The target is a polymerase beta nucleotidyltransferase domain-containing protein from the PVC group.

Target sequence: MKDIIEKIKTAICDLEKTNGNILVFALFLREGLFDKWDIIVAASWLDSKKMDDYKIISSEIQKVLNDSEFLQFSRIVILDQDDPVVSFLQNLKTIKNGSYQEFSGEVLSNQFGFTIKRAYLLRSQKIDKTSSN

Starting antibody Fv, numbered sequentially along each chain: VH: DVQLQESGPSLVKPSQTLSLTCSVTGDSVASASWSWIRKFPGNRLEYMGYVNFGGVTYYNPSLKSRISITRDTSKNQYYLDLNSVTTEDTATYYCANGDLVYWGQGTLVTVSA VL: DIVLTQSPATLSVTPGNSVSLSCRASQSIDSELHWYQQKSHESPRLLIKYASTLHSGIPSRFSGSGSGTDFTLSINSVETEDFGMYFCQQGYTYPPTFGGGTKLEIK

In silico complex, binder last:
């Protein structure tokens, strides 16, 4: 999993370079039929109702992962930036660069209607409206 | 609310390709994983495979040389092709989501000369 | 592949009585066992996930227990709408596999 995370960090950087800042990017191992990871992402340039936005994310991830690595992921969840989950993750830990933080699922399971076994938080930031990026 | 609906022929001749369509509403084929399952006469269920949100597939090894699962995200559909069928492929075919929570109604496909 | 063996094959019950259905796995699957109901000409309906967790919208008369290799689905006070087929399914390894089913029928 750690090797996959390093590859996904590259995809996150490329997404930000092309599109703008990512507010949240996380990998959740939720309790499911199979041990698969969900990609959780929020940005001002993403819309949860727009199918093409899912393809933007999936195509960049596929560029950095081989097929066997990519099959470890089951879903992309785009959160709109006003979703309470976005602010929850932002307040849990700030991550603005190439670092990441692992969390046990216990911290996160109460926010979601399902059990999360493990999570990696790879981006977590608030947009400062006074920023001159 | 996720809904799935199978469509395709009910009769296929031996040695031909069985081709089915699953139409999805209430969720995006581009955002998730989608499965095919079949039920034989006598109530034996067999998981056939899935396609993930990026178009990468997993196939049950029992079918790997004969099965193809593809998708068309613009139509919000995904497909099953099963090559070189025999009478032993007669079954009710179901599409389902990756977690096997939402299932289609099923379509009976008979393989007969 | 992991083999799931369901017993009995057929279970006859008078409505109002309680029943238990068995599913046994050929190896440990922890709690990665799910239960489905299937009525004639209908699709499978998820009842219990992860051995004991009731799926949303399923009546509380259904419950599940077990871990490892031995699993039980219980129906307290069977209703006429409960008659049909019941399947267990493992999610521990690919490919997922299903039991042969138990038919619940009116006595």
């Amino acid at each position: 999993m750690k090797d996959i995370i390093e590859k996904i960090k590259t995809a996150i950087c490329d997404l930000e370079k092309t599109n703008g800042n990512i507010l949240v990017f996380a990998l959740f191992l939720r309790e499911g039929l199979f041990d698969k990871w969900d990609i959780i992402v929020a940005a001002s340039w993403l819309d949860s109702k727009k199918m093409d936005d899912y393809k933007i994310i999936s195509s960049e991830i596929q560029k950095v992962l081989n097929d066997s690595e990519f099959l470890q992921f089951s879903r992309i969840v785009i959160l709109d930036q006003d979703d309470p989950v976005v602010s929850f993750l932002q307040n849990l830990k700030t991550i603005k660069n190439g670092s990441y933080q692992e969390f046990s699922g216990e911290v996160l399971s109460n926010q979601f209607g399902f059990t999360i076994k493990r999570a990696y938080l790879l981006r977590s930031q608030k947009i400062d409206k006074t920023s001159s990026n | 609310d996720v809904q799935l609906q199978e469509s395709g022929p009910s009769l296929v001749k031996p040695s031909q390709t069985l081709s089915l369509t699953c139409s999805v509403t209430g969720d995006s084929v581009a955002s998730a994983s989608w499965s095919w399952i079949r039920k034989f006469p006598g109530n034996r269920l067999e998981y056939m495979g899935y396609v993930n949100f990026g178009g990468v597939t997993y196939y049950n090894p029992s079918l790997k040389s004969r099965i193809s699962i593809t998708r068309d995200t613009s139509k919000n559909q995904y497909y099953l092709d099963l090559n070189s069928v025999t009478t032993e492929d007669t079954a009710t075919y179901y599409c389902a989501n990756g977690d096997l929570v939402y299932w289609g109604q099923g379509t009976l496909v008979t393989v007969s000369a | 592949d992991i083999v799931l063996t369901q017993s009995p094959a057929t279970l006859s019950v008078t409505p109002g009585n309680s029943v238990s259905l068995s599913c046994r796995a050929s190896q440990s699957i922890d709690s990665e066992l799910h239960w489905y109901q299937q009525k004639s000409h209908e699709s499978p309906r998820l009842l219990i996930k992860y051995a004991s967790t009731l799926h949303s919208g399923i009546p509380s008369r259904f419950s599940g227990s077990g871990s490892g290799t031995d699993f039980t689905l219980s129906i307290n006070s069977v209703e006429t709408e409960d008659f049909g087929m019941y399947f267990c399914q493992q999610g521990y390894t690919y490919p997922p596999t299903f039991g042969g089913g138990t038919k619940l029928e009116i006595k």

Nothing here is measured: all structures and outcomes are computed predictions.

The first mutant combines VH S31F and VL Y94W. In CDR-H1, Ser31 rests against target Tyr54 and hydrogen-bonds to Arg75 and the Ile76 backbone. In CDR-L3, Tyr94 lies against target Phe34 and Lys36. Is it correct to say that this mutant outperforms the starting design?

Prediction: No, it underperforms by a wide margin, and the starting design remains the incumbent. The mutant cannot be placed reliably on the target. Either larger ring may crowd the interface, but their effects cannot be separated.

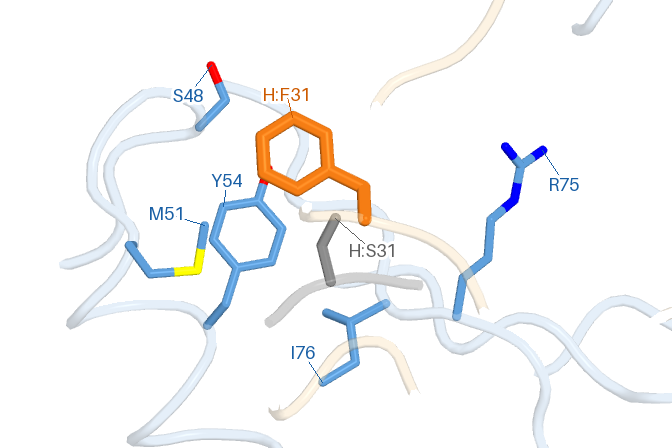
VH S31F near target Tyr54, Arg75 and Ile76, with the old side chain gray, the new one orange and target residues blue. Dashes in these pictures mark polar contacts in a single prediction; the text counts only contacts that most of the models share.

VL Thr93, in CDR-L3, has no consistent contact with the target. Would T93V be a gain or a loss for binding?

Prediction: Neither, so the incumbent stays. Valine makes no lasting contact either, which probably explains why trading a hydroxyl for a methyl matters little. Elsewhere, VL Tyr50 comes to lie against target Lys117.

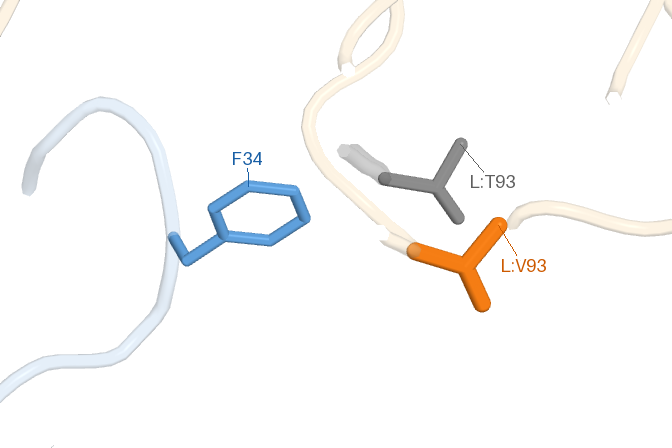
VL T93V, shown with target Phe34.

VL Tyr50, in CDR-L2, sits against target Glu31 and Gly32 and hydrogen-bonds to the Gly32 backbone. Judge the Y50N mutant: does binding drop?

Prediction: No, computed binding climbs, and Y50N joins the incumbent. Asparagine keeps the hydrogen bond and the Glu31 contact but no longer packs against Gly32. A compact polar group may fit this target loop more easily than a ring, though no added contact explains the gain.

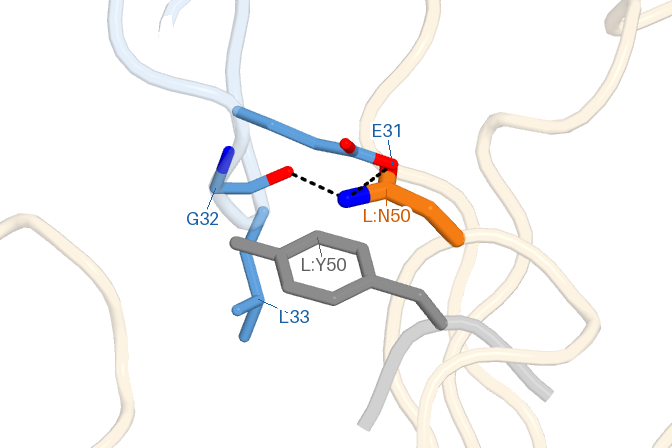
VL Y50N beside target Glu31, Gly32 and Leu33.

VH Asn52, in CDR-H2, nestles against Phe70 and Leu71 on a target helix. Does the N52Y mutant outperform the incumbent?

Prediction: No, it falls far short and is set aside. No dependable bound arrangement emerges, plausibly because tyrosine is too large for the space that asparagine fills.

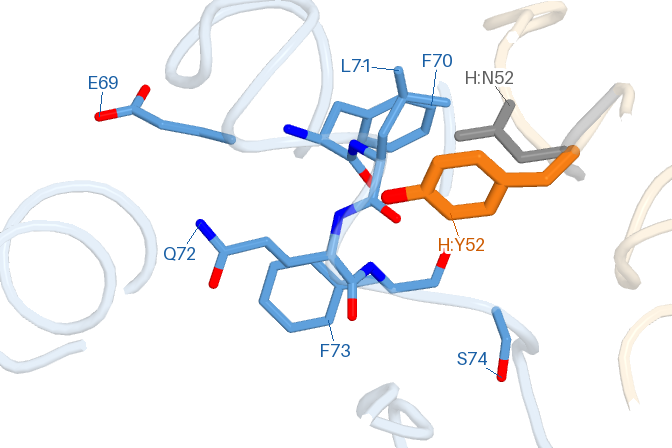
VH N52Y, overlaid on the incumbent's pose, near target Phe70, Leu71 and Phe73.

VH Gly98, in CDR-H3, only grazes target Phe34. Would G98S be a gain or a loss?

Prediction: Neither one, and glycine stays. Serine brushes target Phe34 and Ser74, suggesting that a small side chain fits here but finds little to hold.

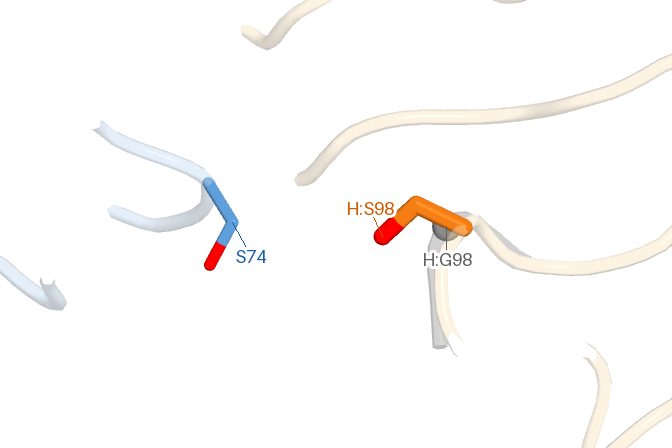
VH G98S beside target Ser74.

VH N52A shortens the CDR-H2 asparagine that lies against target Phe70 and Leu71. Judge this mutant: does binding drop?

Prediction: Yes, modelled binding drops sharply, and Asn52 is retained. Alanine hardly reaches either target residue. Together with the tyrosine result, this suggests a closely fitted site that needs asparagine's size and perhaps its polar amide.

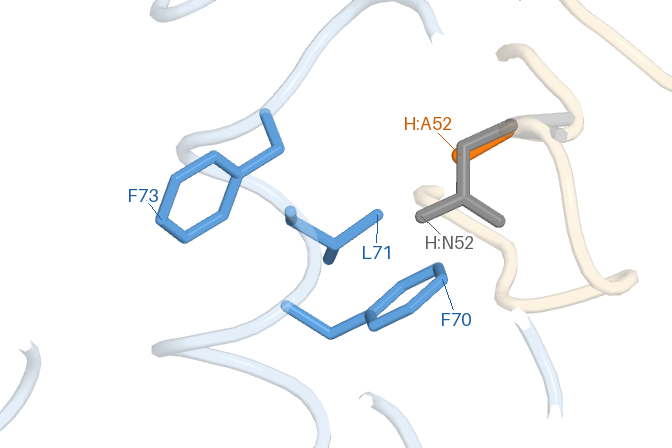
VH N52A with target Phe70, Leu71 and Phe73.

VH Gly54, in CDR-H2, hydrogen-bonds through its backbone to target Gln62. Is it correct to say that G54R outperforms the incumbent?

Prediction: No, it does far worse and is discarded. The mutant has no well-defined position on the target. Arginine may collide with the target helix, or the loop may need a backbone shape that glycine adopts most easily.

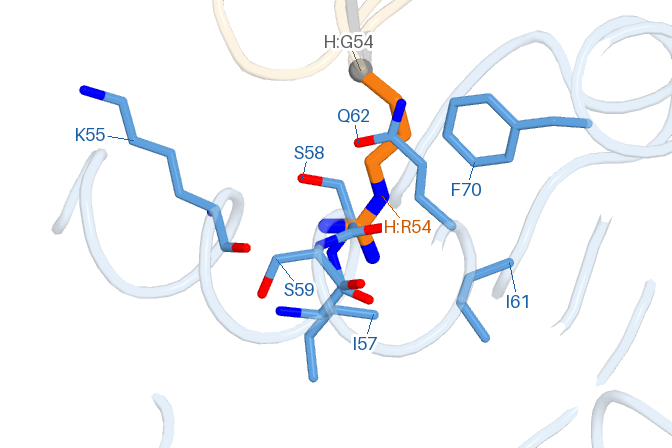
VH G54R, overlaid on the incumbent's pose, near target Ser58, Gln62 and Phe70.

VH Ala30, in CDR-H1, makes only glancing contact with target Tyr54 and Lys55. Would A30D be a gain or a loss?

Prediction: A loss, so alanine stays. Aspartate presses against target Lys55 but forms no salt bridge. The likely cost is stripping water from a carboxylate without compensation: a nearby opposite charge does not guarantee a useful pair.

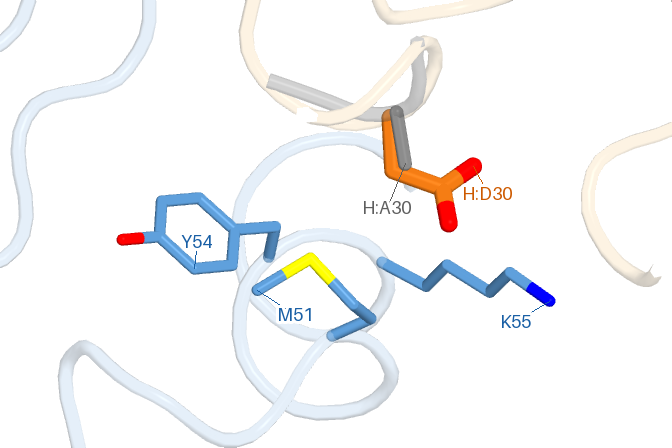
VH A30D near target Met51, Tyr54 and Lys55.

VH S28H and S31T come together in CDR-H1. Ser28 touches target Met51, while Ser31 rests on target Tyr54 and shares a backbone-to-backbone hydrogen bond with Ile76. Judge this mutant: does binding drop?

Prediction: No, predicted binding rises, and both changes enter the incumbent. His28 still touches Met51, and Thr31 keeps the serine's contacts while also reaching Met51. Elsewhere, VL Leu46 loses contact with target Leu33. Fuller coverage of the nonpolar methionine may explain the gain, but neither change can be credited alone.

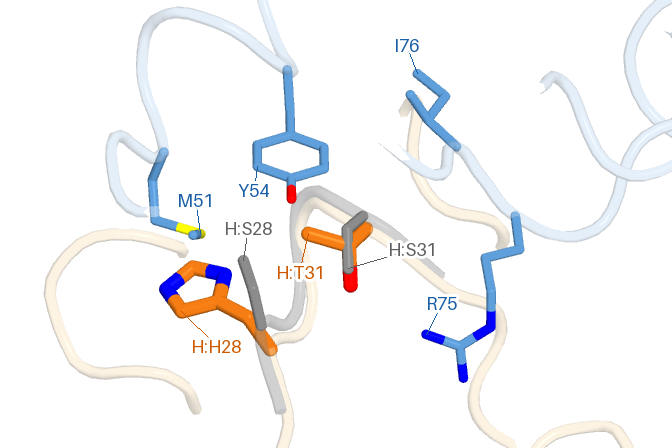
VH S28H and S31T with target Met51, Tyr54, Arg75 and Ile76.

VH V56S is paired with VL Y92F. In CDR-H2, Val56 lies against target Asp67, Phe70 and Leu71; in CDR-L3, Tyr92 skims target Leu33 and Phe34. Does this mutant outperform the incumbent?

Prediction: No, it performs on par, and neither change is kept. Ser56 retains Phe70 and Leu71, gives up Asp67 and hydrogen-bonds to target Gln62, while Phe92 makes no regular contact. VH Asn52 gains a hydrogen bond to the target Phe70 backbone, and VL Leu46 again meets target Leu33. The new bonds may offset lost packing.

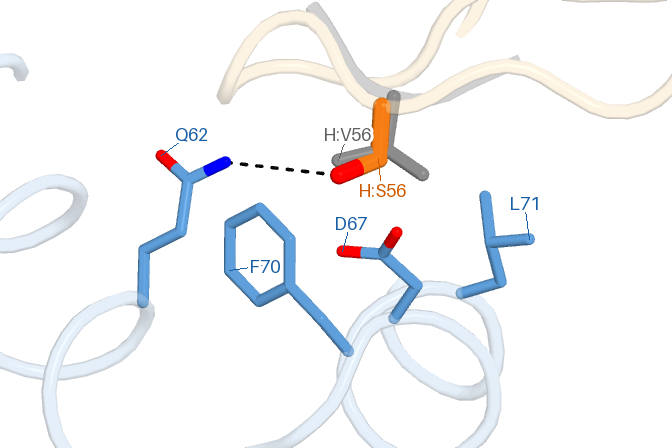
VH V56S among target Gln62, Asp67, Phe70 and Leu71.

On its own, VL Y92F removes the hydroxyl from the CDR-L3 tyrosine that skims target Leu33 and Phe34. Would it be a gain or a loss?

Prediction: Neither, and the incumbent stands. Phenylalanine again makes no lasting contact, so the hydroxyl appears dispensable. By inference, VH V56S is also roughly neutral.

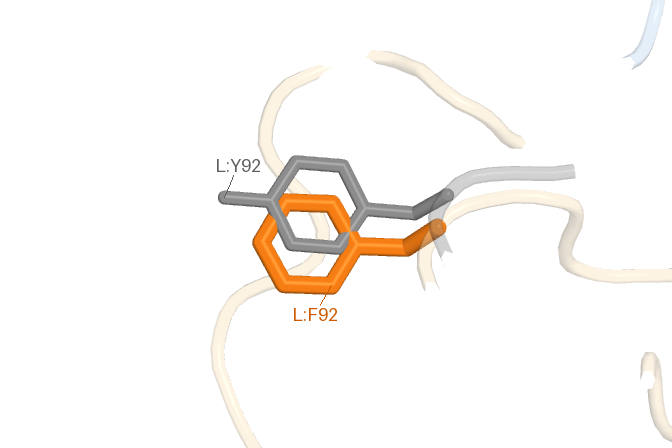
VL Y92F, with no target residue near enough to draw.

VH Gly98, in CDR-H3, lightly touches target Leu33 in the current incumbent. Judge the G98K mutant: does binding drop?

Prediction: No, computed binding holds steady, and the change is not adopted. Lysine hydrogen-bonds to target Ser74, and VH Asn52 to the target Phe70 backbone. Target Lys36 switches from VH Tyr50 and VL Tyr94 to a salt bridge with VH Asp99, while VL Glu32 loses its bridge to target Lys117. Gains and losses seem to cancel.

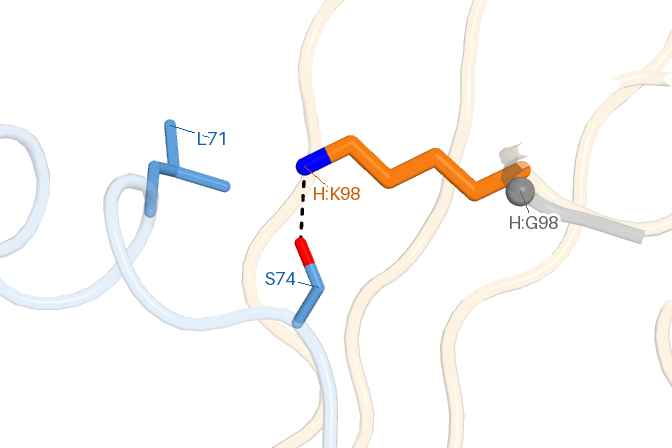
VH G98K near target Leu71 and Ser74.

VL Glu32, in CDR-L1, forms a salt bridge with target Lys117 and also sits near the like charge of target Asp35. Is it correct to say that E32K outperforms the incumbent?

Prediction: Yes, it does, and it becomes the new incumbent. Lysine gives up the Lys117 bridge, but lies against target Asp35, forms a salt bridge with it and hydrogen-bonds to the target Gly32 backbone. VH Asp99 also settles onto target Leu33 and bonds to the Leu33 and Phe34 backbones. Turning repulsion into attraction probably seats this target loop better.

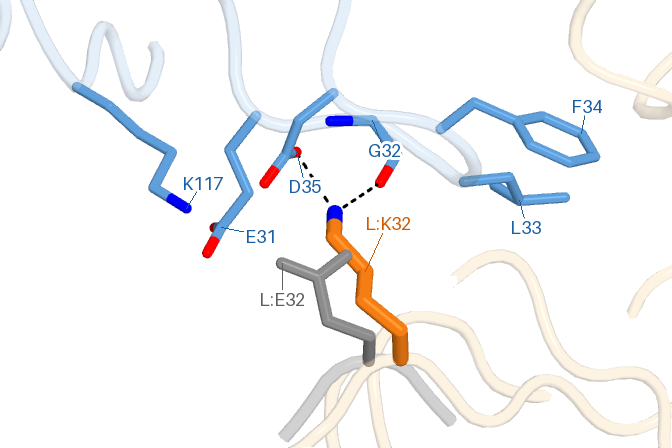
VL E32K with target Gly32, Leu33, Asp35 and Lys117.

VH Thr31, in CDR-H1, contacts target Met51 and Tyr54 and pairs its backbone with that of Ile76. Would T31K be a gain or a loss?

Prediction: Neither one, so threonine stays. Lysine preserves all these contacts, probably because its flexible hydrocarbon stem can supply similar packing. Elsewhere, VH Asp99 gains a salt bridge to target Arg30 as VH Asp27 loses one to target Arg75.

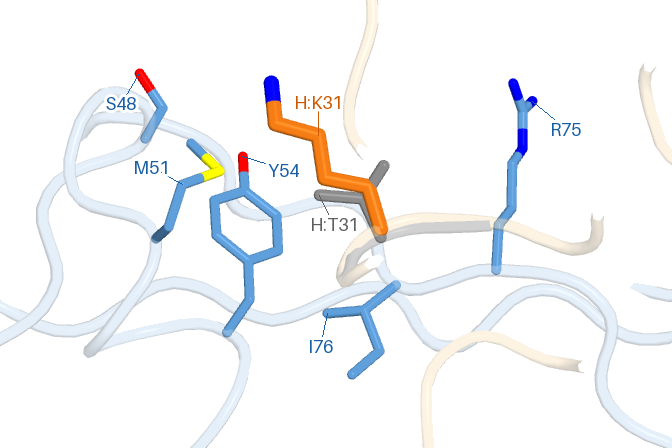
VH T31K near target Met51, Tyr54, Arg75 and Ile76.

The best design overall carries VH S28H and S31T with VL E32K and Y50N. It is predicted to bind far better than the starting antibody, with a confidently modelled interface.

Final sequence: VH: DVQLQESGPSLVKPSQTLSLTCSVTGDHVATASWSWIRKFPGNRLEYMGYVNFGGVTYYNPSLKSRISITRDTSKNQYYLDLNSVTTEDTATYYCANGDLVYWGQGTLVTVSA VL: DIVLTQSPATLSVTPGNSVSLSCRASQSIDSKLHWYQQKSHESPRLLIKNASTLHSGIPSRFSGSGSGTDFTLSINSVETEDFGMYFCQQGYTYPPTFGGGTKLEIK

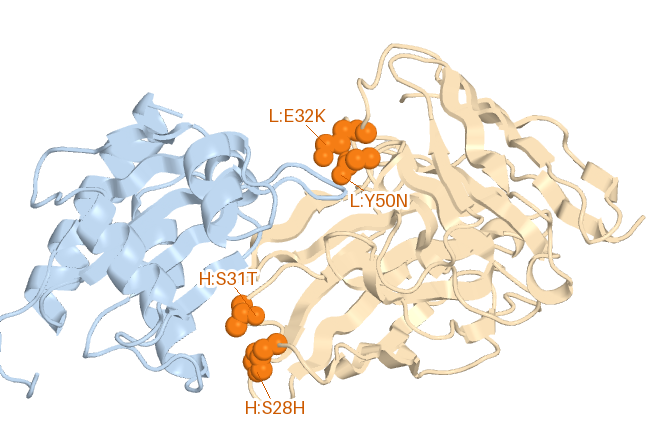
The whole final complex, with the target pale blue, the binder pale orange and side chains that differ from the start as orange spheres.

The predictions favor a binder that holds two regions of this target. At the target loop from Glu31 to Lys36, they favor a positive side chain at VL 32 facing Asp35, and a compact hydrogen-bonding one at VL 50 facing the Gly32 backbone. Target Leu33 and Phe34 are covered by residues including VL His34, Tyr94 and Pro96 and VH Leu100 and Val101, while VH Asp99 bonds to their backbones.

Across the target's helices and its Ser74 to Ile76 stretch, the models rely on backbone pairing by VH 31 and 33, the VH Asp27 salt bridge and the broadly packed aromatic VH Phe53, although positions 27, 33 and 53 are untested. They favor VH His28 with Thr31 over target Met51, asparagine at VH 52 and glycine at VH 54. The changes tried at VH 56 and 98 and VL 92 and 93 offer no predicted advantage. The predictions argue against a much larger or smaller residue at VH 52, arginine at VH 54, aspartate at VH 30, and the combination of VH Phe31 with VL Trp94.